Design review: a nanobody against a gas vesicle synthesis protein

An arginine stands out at this site. It sits on a helix of the target, a long, positively charged side chain among mostly small or greasy neighbours, with a strand and a short loop alongside. The target is the gas vesicle synthesis protein from Paracoccaceae, and the sequence may be one domain of it. The binder is a nanobody, which reaches the site with its three variable loops, CDR1 to CDR3. All structures here are computed models, and every change in binding is a prediction, not a measurement.

Target sequence: MEQPKPGSFSTEGGAAAMSMVEIIALARRALTAMNGSPIDAVAQCEGEDDGSWRVVIDVVESPARMGNNDLLCAYEIRVSPQGKVAGFQRLGRYHREDGSVG

Starting binder sequence: QVQLQESGGGLVQPGGSLRLSCAASGDFDSLLAVGWYRQAPGHQRELVAVKLEELYIKYTESVKGRFTISRDNARKMVYLQMNSLKPEDTAVYYCNAYSADPSSTDEDEYNYWGQGTQVTVSS

A model of the two together, with the target as the first chain:
């Protein structure tokens, strides 16, 4: 990892690897731009050895009429090591109670 | 930070074409998604087109095959080519962009809108 030092040389700022918090914020924004349904939760956020990320986010596709068994839809967002969204895919739908087994 | 300004609206005959432009100032390269919305009087604002990076483009059904969104990173421009215009396309069109910049935490610091440009298709 390379950091600027006083008086040594000029390096580009802002090229550092993104943290998990930053990756989640990026993925949430990508999903919000593409889908108007409210986000329910970030279900997974996994970093890869090459610095890329896989994020799975659920949205509420249909609220339950009664109780808490909403219909959710999962989306996968992949982020490149350079901090760019590199994949966006709908994974499928499931009801909240079915997906909570864990 | 990004500011957006639309241009290219106007009056056009049915069947005609217009190209809307959206000039972005500031950190254009940080934009995660760019898009166009429209709002007719008495109606809710609706999505027209959105482009997520270089991966995915979504259009509302009523404009598919007629409208094309594009992004020119070198010129810091977003475009909407509108062909085969119909009277129901009459609306104010707004450019929209989402920033990927992690330092922008308030929504108005990462979800940007232009002022709008009027498109009128004479009937």
């Amino acid at each position: 990892m390379e950091q600027p030092k006083p008086g040594s040389f000029s390096t580009e700022g802002g090229a550092a690897a993104m943290s998990m918090v930053e990756i989640i914020a990026l993925a949430r924004r990508a999903l919000t731009a593409m889908n108007g349904s409210p986000i329910d939760a970030v279900a997974q956020c996994e970093g890869e050895d090459d610095g890329s990320w896989r994020v799975v986010i659920d949205v509420v596709e249909s609220p339950a009429r009664m109780g808490n068994n909403d219909l959710l839809c999962a989306y996968e967002i992949r982020v490149s090591p350079q901090g760019k969204v590199a994949g966006f895919q709908r994974l499928g739908r499931y009801h909240r109670e079915d997906g909570s087994v864990g | 930070q990004v500011q957006l300004q639309e241009s290219g609206g106007g009056l056009v005959q049915p069947g005609g074409s217009l190209r809307l432009s959206c000039a972005a100032s500031g950190d254009f390269d940080s934009l995660l998604a760019v898009g166009w919305y429209r709002q007719a009087p008495g109606h809710q604002r609706e999505l027209v087109a959105v482009k997520l990076e270089e991966l995915y483009i979504k259009y509302t059904e009523s404009v598919k095959g007629r409208f094309t969104i594009s992004r020119d990173n070198a010129r810091k421009m977003v475009y909407l080519q509108m062909n085969s215009l119909k009277p129901e396309d009459t609306a104010v069109y707004y450019c929209n962009a989402y920033s990927a910049d992690p330092s922008s935490t308030d929504e108005d610091e990462y979800n940007y809108w232009g002022q709008g440009t009027q498109v009128t298709v004479s009937s």

Numbering runs sequentially along each chain. The arginine is target Arg29. In the starting model, binder Leu32 and Tyr110 lie against it, while the backbones of binder Ser99, Asp101 and Ser104 hydrogen-bond to it. CDR2 covers the neighbouring surface: target Ala30, Met34 and the stretch from Val85 to Phe88. Each round modifies the incumbent, which is replaced only when the prediction improves.

Round 1. The substitution is Y98H, in CDR3. Predicted affinity is essentially unchanged, so the incumbent stays. Tyr98 rests against target Thr32 and Ala33; His98 keeps only Ala33. Both side chains are aromatic rings, which may be why the smaller one serves about as well.

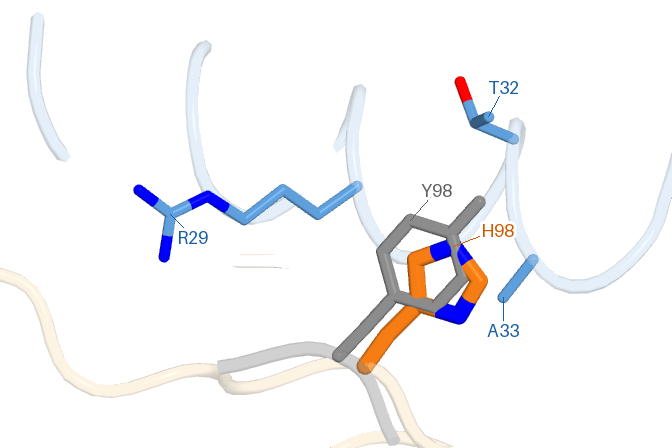
Close-up of Y98H beside target Arg29, Thr32 and Ala33, with the old side chain in gray, the new one in orange and the target's residues in blue. These views use one predicted model apiece and draw its polar contacts as dashes; only those that persist from model to model count as bonds in the text.

Round 2. The substitution is K58G, in CDR2. It comes out behind in the prediction, and the incumbent stays. The Lys58 side chain hydrogen-bonds to the backbone of target Met34. Glycine has no side chain to make that bond, which probably accounts for the loss.

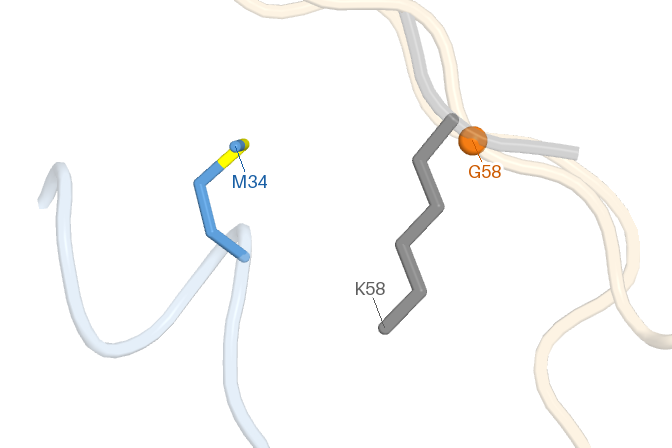
Close-up of K58G beside target Met34.

Round 3. The substitutions are L32P in CDR1 plus Y98K in CDR3. Together they are expected to hurt binding, and the incumbent stays. Leu32 touches target Leu26, Arg29, Ala30 and Val85, and Tyr98 touches Thr32 and Ala33. The model places neither replacement reliably. A lysine near Arg29 brings like charges together, a possible factor, but the pair cannot be separated.

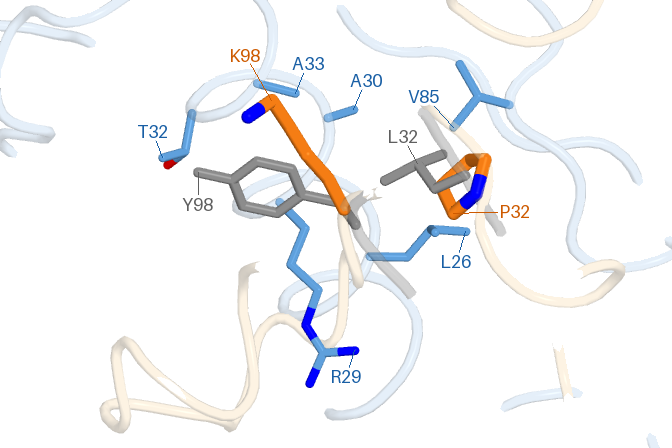
L32P and Y98K laid onto the earlier design's pose, near target Leu26, Arg29, Ala30, Thr32, Ala33 and Val85.

Round 4. The substitutions are V50I in CDR2 plus A100D in CDR3. Predicted affinity decreases, and the incumbent stays. Val50 sits against target Met34, while Ala100 makes only slight contact with Leu26 and Arg29. Neither new side chain has a dependable position in the model, so the contacts don't show which change costs more, or why.

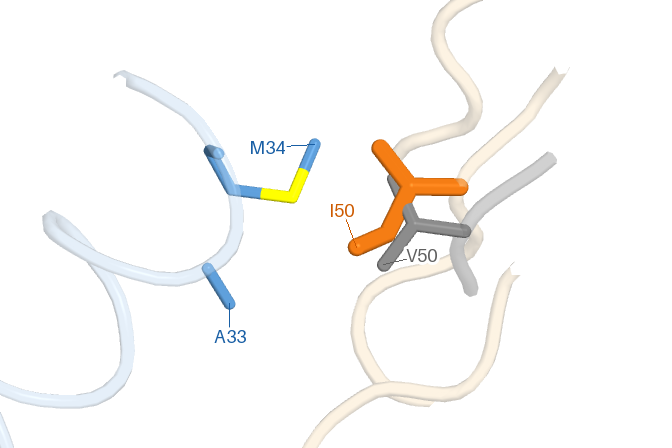
Close-up of V50I beside target Ala33 and Met34.

Round 5. The substitutions are D29N in CDR1 plus E53Q in CDR2. The prediction barely moves, and the incumbent stays. Residue 29 of the binder grazes target Lys84 before and after. Glu53 lies against Val85, whereas the Gln53 side chain hydrogen-bonds to that residue's backbone. Glutamine is close to glutamate in size and still polar, which may explain the even result.

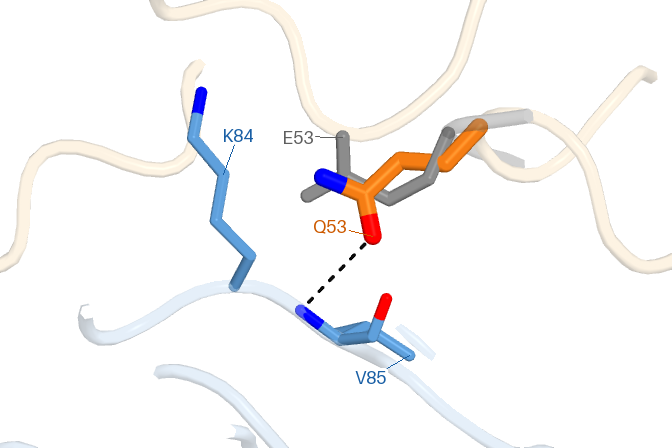
Close-up of E53Q beside target Lys84 and Val85.

Round 6. The substitution is A100N, in CDR3. No real change in affinity is predicted, and the incumbent stays. Ala100 has light contact with target Leu26 and Arg29; Asn100 adds an equally light one with Gly83. Binder Pro102 also picks up target Met18. A position this marginal probably has little to gain from a somewhat larger polar side chain.

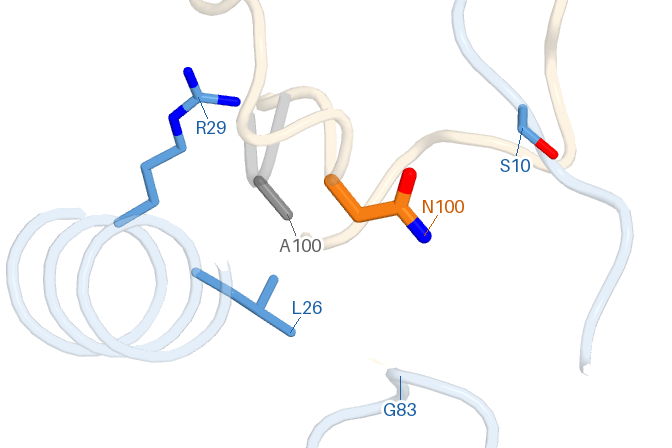
Close-up of A100N near target Leu26, Arg29 and Gly83.

Round 7. The substitutions are A33S in CDR1 plus Y110F in CDR3. The pair is predicted to bind about as well as the incumbent, which stays. Binder residue 33 has only slight contact with target Ala33 in either form, and residue 110 stays against Arg29. Phenylalanine keeps tyrosine's aromatic ring and lacks only its hydroxyl, so the ring may be what matters. New contacts from Glu53 to Lys84 and from Lys58 to Met34 bring no predicted benefit.

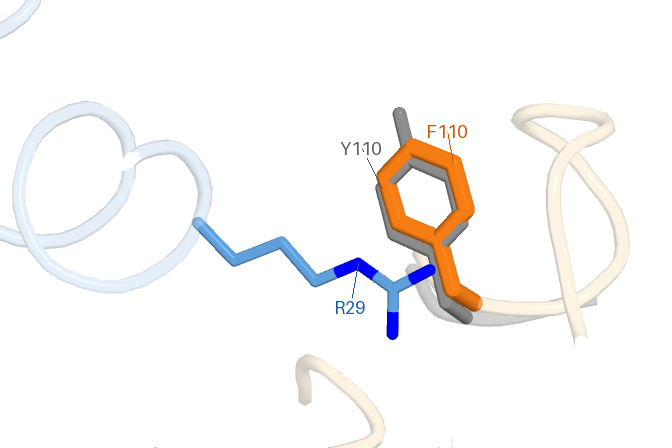
Close-up of Y110F beside target Arg29.

Round 8. The substitution is P102V, in CDR3. Predicted affinity increases, and this design becomes the incumbent. Pro102 touches only target Glu22, while Val102 reaches Glu22, Ala25 and Leu26. Tyr98 also gains contact with Arg29. A greasy, branched side chain plausibly suits the alanine and leucine on this helix.

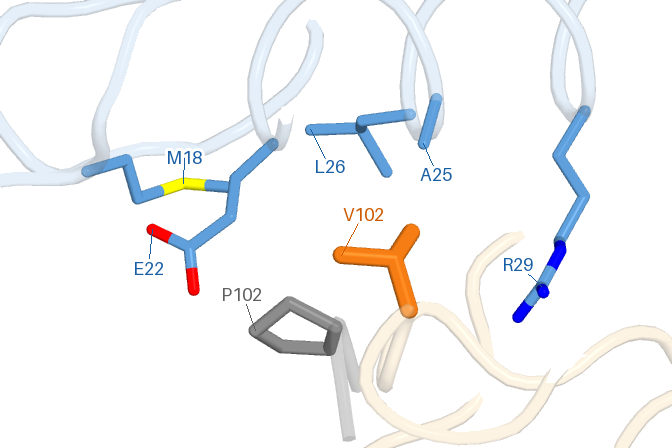
Close-up of P102V near target Glu22, Ala25 and Leu26.

Round 9. The substitutions are L52R in CDR2 plus S99R in CDR3. A large loss is predicted, and the incumbent stays. Leu52 nestles among target Ala30, Met34 and Phe88, and the Ser99 backbone hydrogen-bonds to Arg29. Neither arginine is placed reliably. A charged side chain is a poor match for the greasy patch under residue 52, though S99R may share the blame.

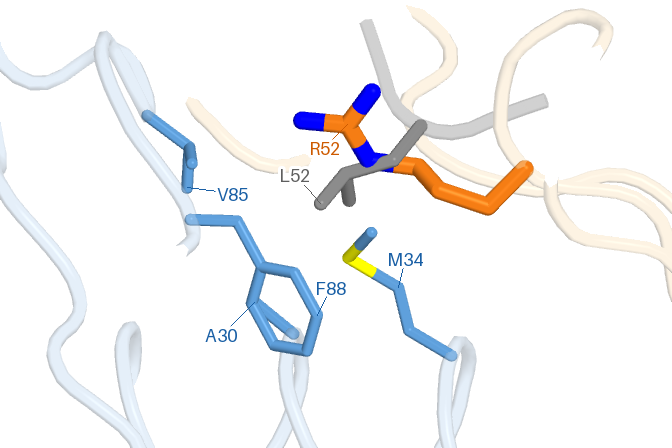
Close-up of L52R near target Ala30, Met34, Val85 and Phe88.

Round 10. The substitutions are L55V in CDR2 plus S104L in CDR3. The pair comes out ahead in the prediction and becomes the incumbent. Leu55 touches target Val85, Ala86 and Gly87; Val55 keeps the last two, while Glu53 now touches Val85. The backbone bond from residue 104 to Arg29 survives the change of side chain. These contacts don't clearly explain the gain or show which substitution supplies it.

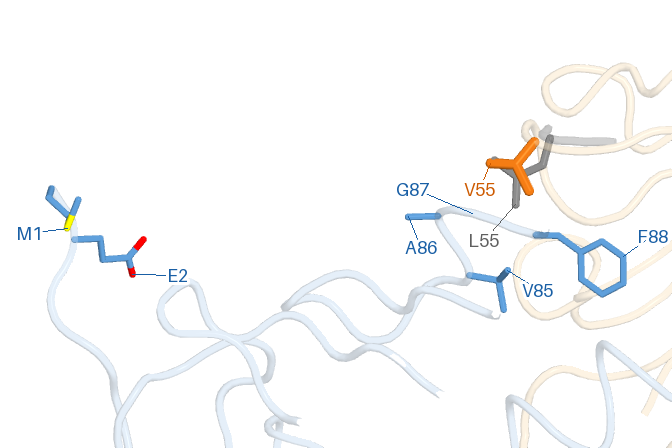
Close-up of L55V near target Val85, Ala86, Gly87 and Phe88.

Round 11. The substitution is Y110F, in CDR3, now on its own. Predicted affinity holds level, and the incumbent stays. Phe110 lies against target Arg29 just as Tyr110 does. As in Round 7, the hydroxyl appears dispensable.

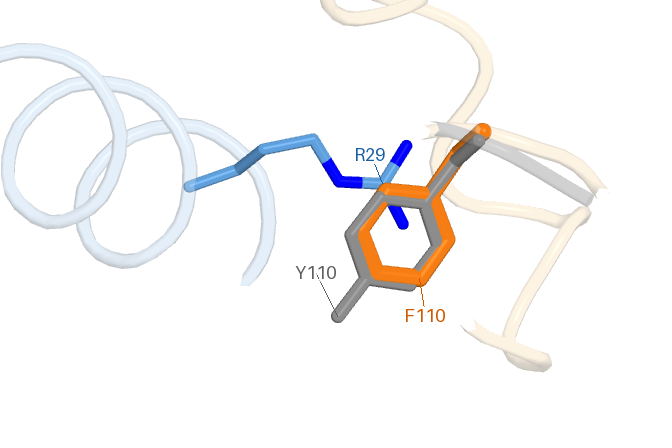
Close-up of Y110F on the newer design, beside target Arg29.

Round 12. The substitution is D101S, in CDR3. The prediction shows no meaningful difference, and the incumbent stays. Residue 101 hydrogen-bonds to target Arg29 through its backbone, and that bond remains. The acidic side chain seems to add little here, even with a positive charge nearby.

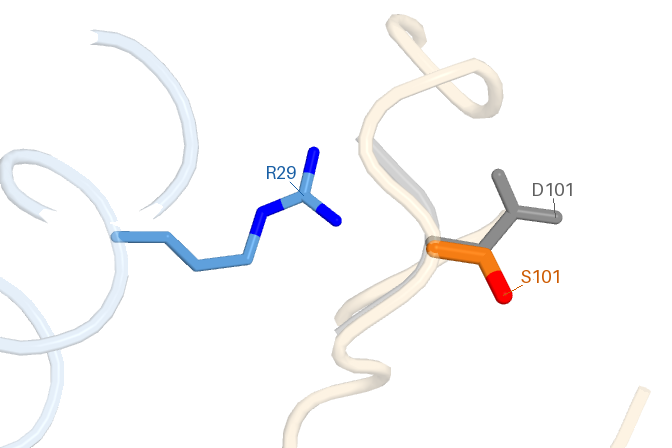
Close-up of D101S beside target Arg29.

Round 13. The substitutions are E53T in CDR2 plus N111G in CDR3. Predicted affinity is far lower, and the incumbent stays. Thr53 still touches target Val85, and residue 111 has no lasting contact with the target in either form. The whole pose shifts, however: Leu32 loses Val85, Val55 loses Ala86 and Tyr56 loses Met34. Those losses fit the result, but they don't reveal which substitution causes the shift.

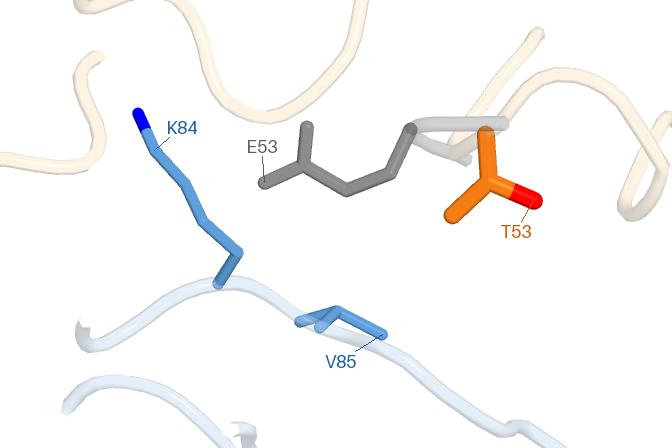
Close-up of E53T beside target Lys84 and Val85.

Round 14. The substitution is V102A, in CDR3. It is expected to hurt, and the incumbent stays. Val102 touches target Glu22, Ala25 and Leu26, whereas Ala102 keeps only Glu22. Alanine is probably too small to fill the space, and a new contact between Lys58 and Met34 doesn't make up for it.

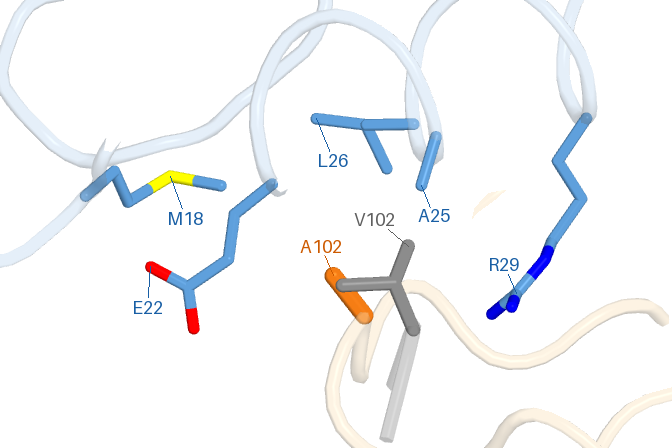
Close-up of V102A near target Glu22, Ala25 and Leu26.

Round 15. The substitution is L52W, in CDR2. The result is a large predicted loss, and the incumbent stays. Leu52 touches target Ala30, Met34, Val85 and Phe88; Trp52 keeps all but Val85. Nearby, Glu53 loses Val85 and Lys58 loses its bond to the Met34 backbone. Tryptophan is greasy enough, but its bulk may disturb these neighbours.

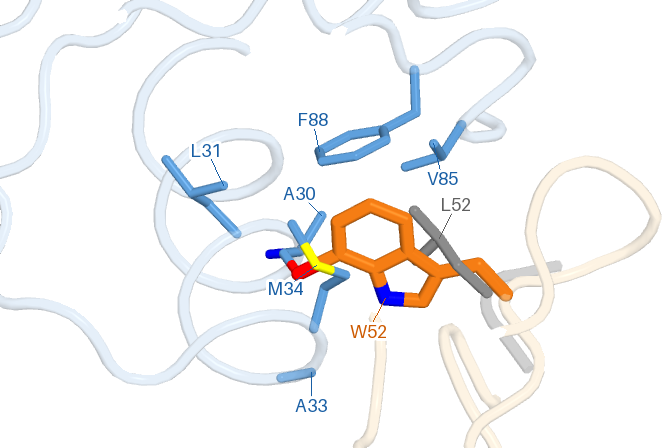
Close-up of L52W near target Ala30, Met34, Val85 and Phe88.

Round 16. The substitutions are E53D plus I57P, both in CDR2. Predicted affinity is higher, and this design becomes the incumbent. Glu53 touches only target Val85; Asp53 touches Lys84 and Val85, and its side chain hydrogen-bonds to the Val85 backbone. Glu54 also gains Lys84 and a backbone-to-backbone bond with Val85, while Tyr56 loses Met34 and Phe88. Acidic side chains near a lysine are a plausible source of the gain. Residue 57 has no lasting target contact, but a contribution from I57P can't be excluded.

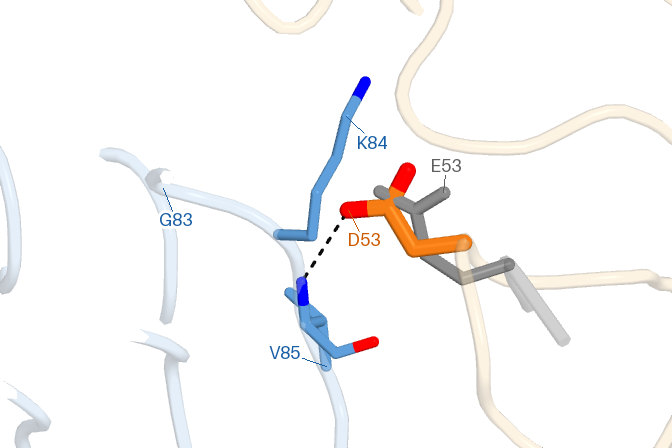
Close-up of E53D near target Gly83, Lys84 and Val85.

Round 17. The substitution is D53G, in CDR2. It comes out behind in the prediction, and the incumbent stays. Gly53 loses the contacts with target Lys84 and Val85, and Glu54 loses its own contacts with both. Tyr56 moves onto Val85 and Ala86 without making up the difference. The missing acidic side chain is the likely cause.

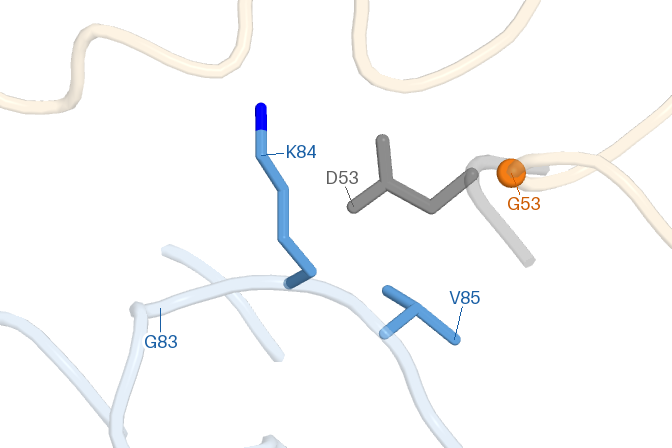
Close-up of D53G near target Gly83, Lys84 and Val85.

Round 18. The substitutions are Y98I plus T105Q, both in CDR3. Predicted affinity stays about where it was, and so does the incumbent. Ile98 touches target Arg29 and Ala33, as Tyr98 does, and residue 105 has no lasting target contact in either form. Isoleucine's greasy bulk seems an adequate stand-in for the aromatic ring.

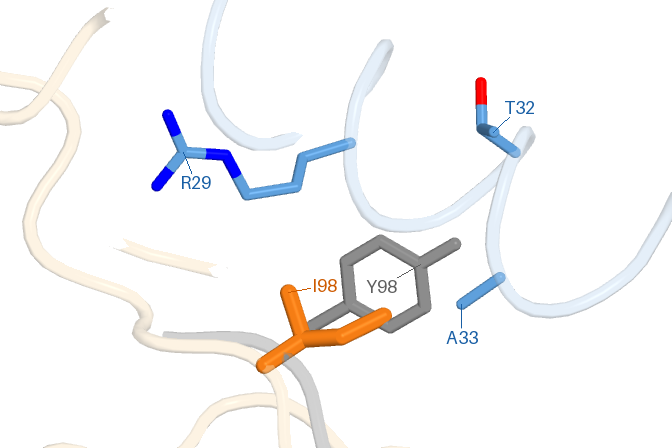
Close-up of Y98I near target Arg29, Thr32 and Ala33.

Round 19. The substitutions are V50W plus V55N, both in CDR2. A severe loss is predicted, and the incumbent stays. Val50 sits against target Met34, and Val55 against Val85, Ala86, Gly87 and Phe88. The model holds neither replacement in a dependable position. Polar asparagine probably suits that mostly greasy strand badly, but the tryptophan may be equally at fault.

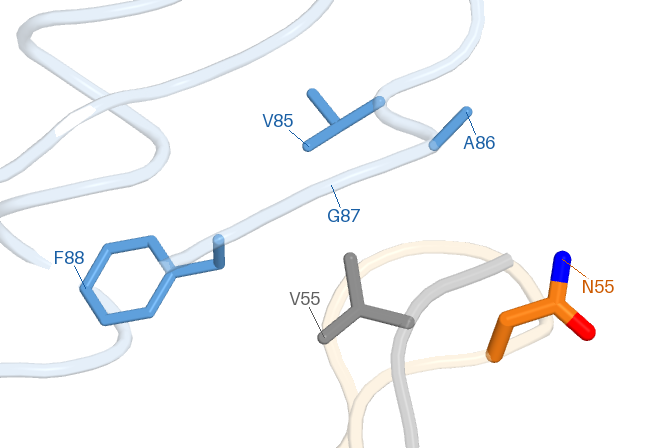
V55N laid onto the earlier design's pose, near target Val85, Ala86, Gly87 and Phe88.

The overall best is therefore the design from Round 16, which carries P102V, L55V, S104L, E53D and I57P. Its predicted affinity is far higher than the starting binder's, and its modelled interface is confident.

Final binder sequence: QVQLQESGGGLVQPGGSLRLSCAASGDFDSLLAVGWYRQAPGHQRELVAVKLDEVYPKYTESVKGRFTISRDNARKMVYLQMNSLKPEDTAVYYCNAYSADVSLTDEDEYNYWGQGTQVTVSS

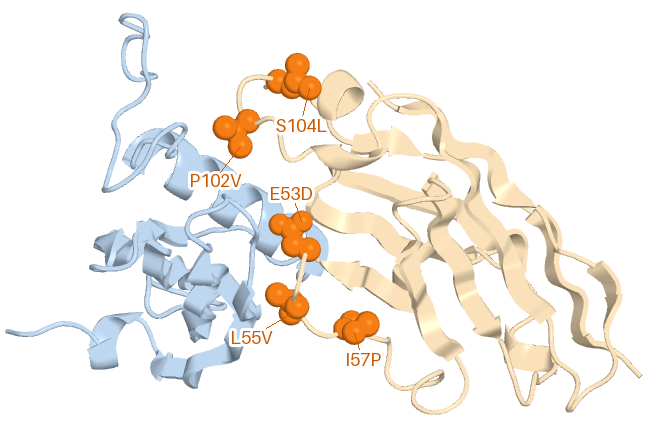
The whole final complex, with the target in pale blue, the binder in pale orange and the side chains that differ from the start as orange spheres.

What this target wants from a binder, as far as the predictions go, is a greasy CDR2 core, an acidic edge and a well-filled contact on the helix. At position 52 they favor leucine against Ala30, Met34, Val85 and Phe88: tryptophan does badly alone, and arginine does badly alongside S99R. Valine is the best choice seen at 50 and 55, though every test there came in a pair. Lys58 is worth keeping for its side-chain bond to the Met34 backbone.

Near Lys84 and Val85, the predictions favor aspartate at 53. Glycine there is worse, and threonine came with a large loss that N111G may share. At 102 they favor valine, which outdoes both proline and alanine against Glu22, Ala25 and Leu26.

Around Arg29, the binder's backbone does much of the work. Serine replaces Asp101 at no predicted cost, and phenylalanine replaces Tyr110 equally well. Position 98 accepts histidine, or isoleucine in a pair, but lysine appears only in a losing pair with L32P. That pair also leaves Leu32 as the safer choice in CDR1. The main things to avoid are charge or excess bulk at 52, and the loss of the side chains at 53 and 58.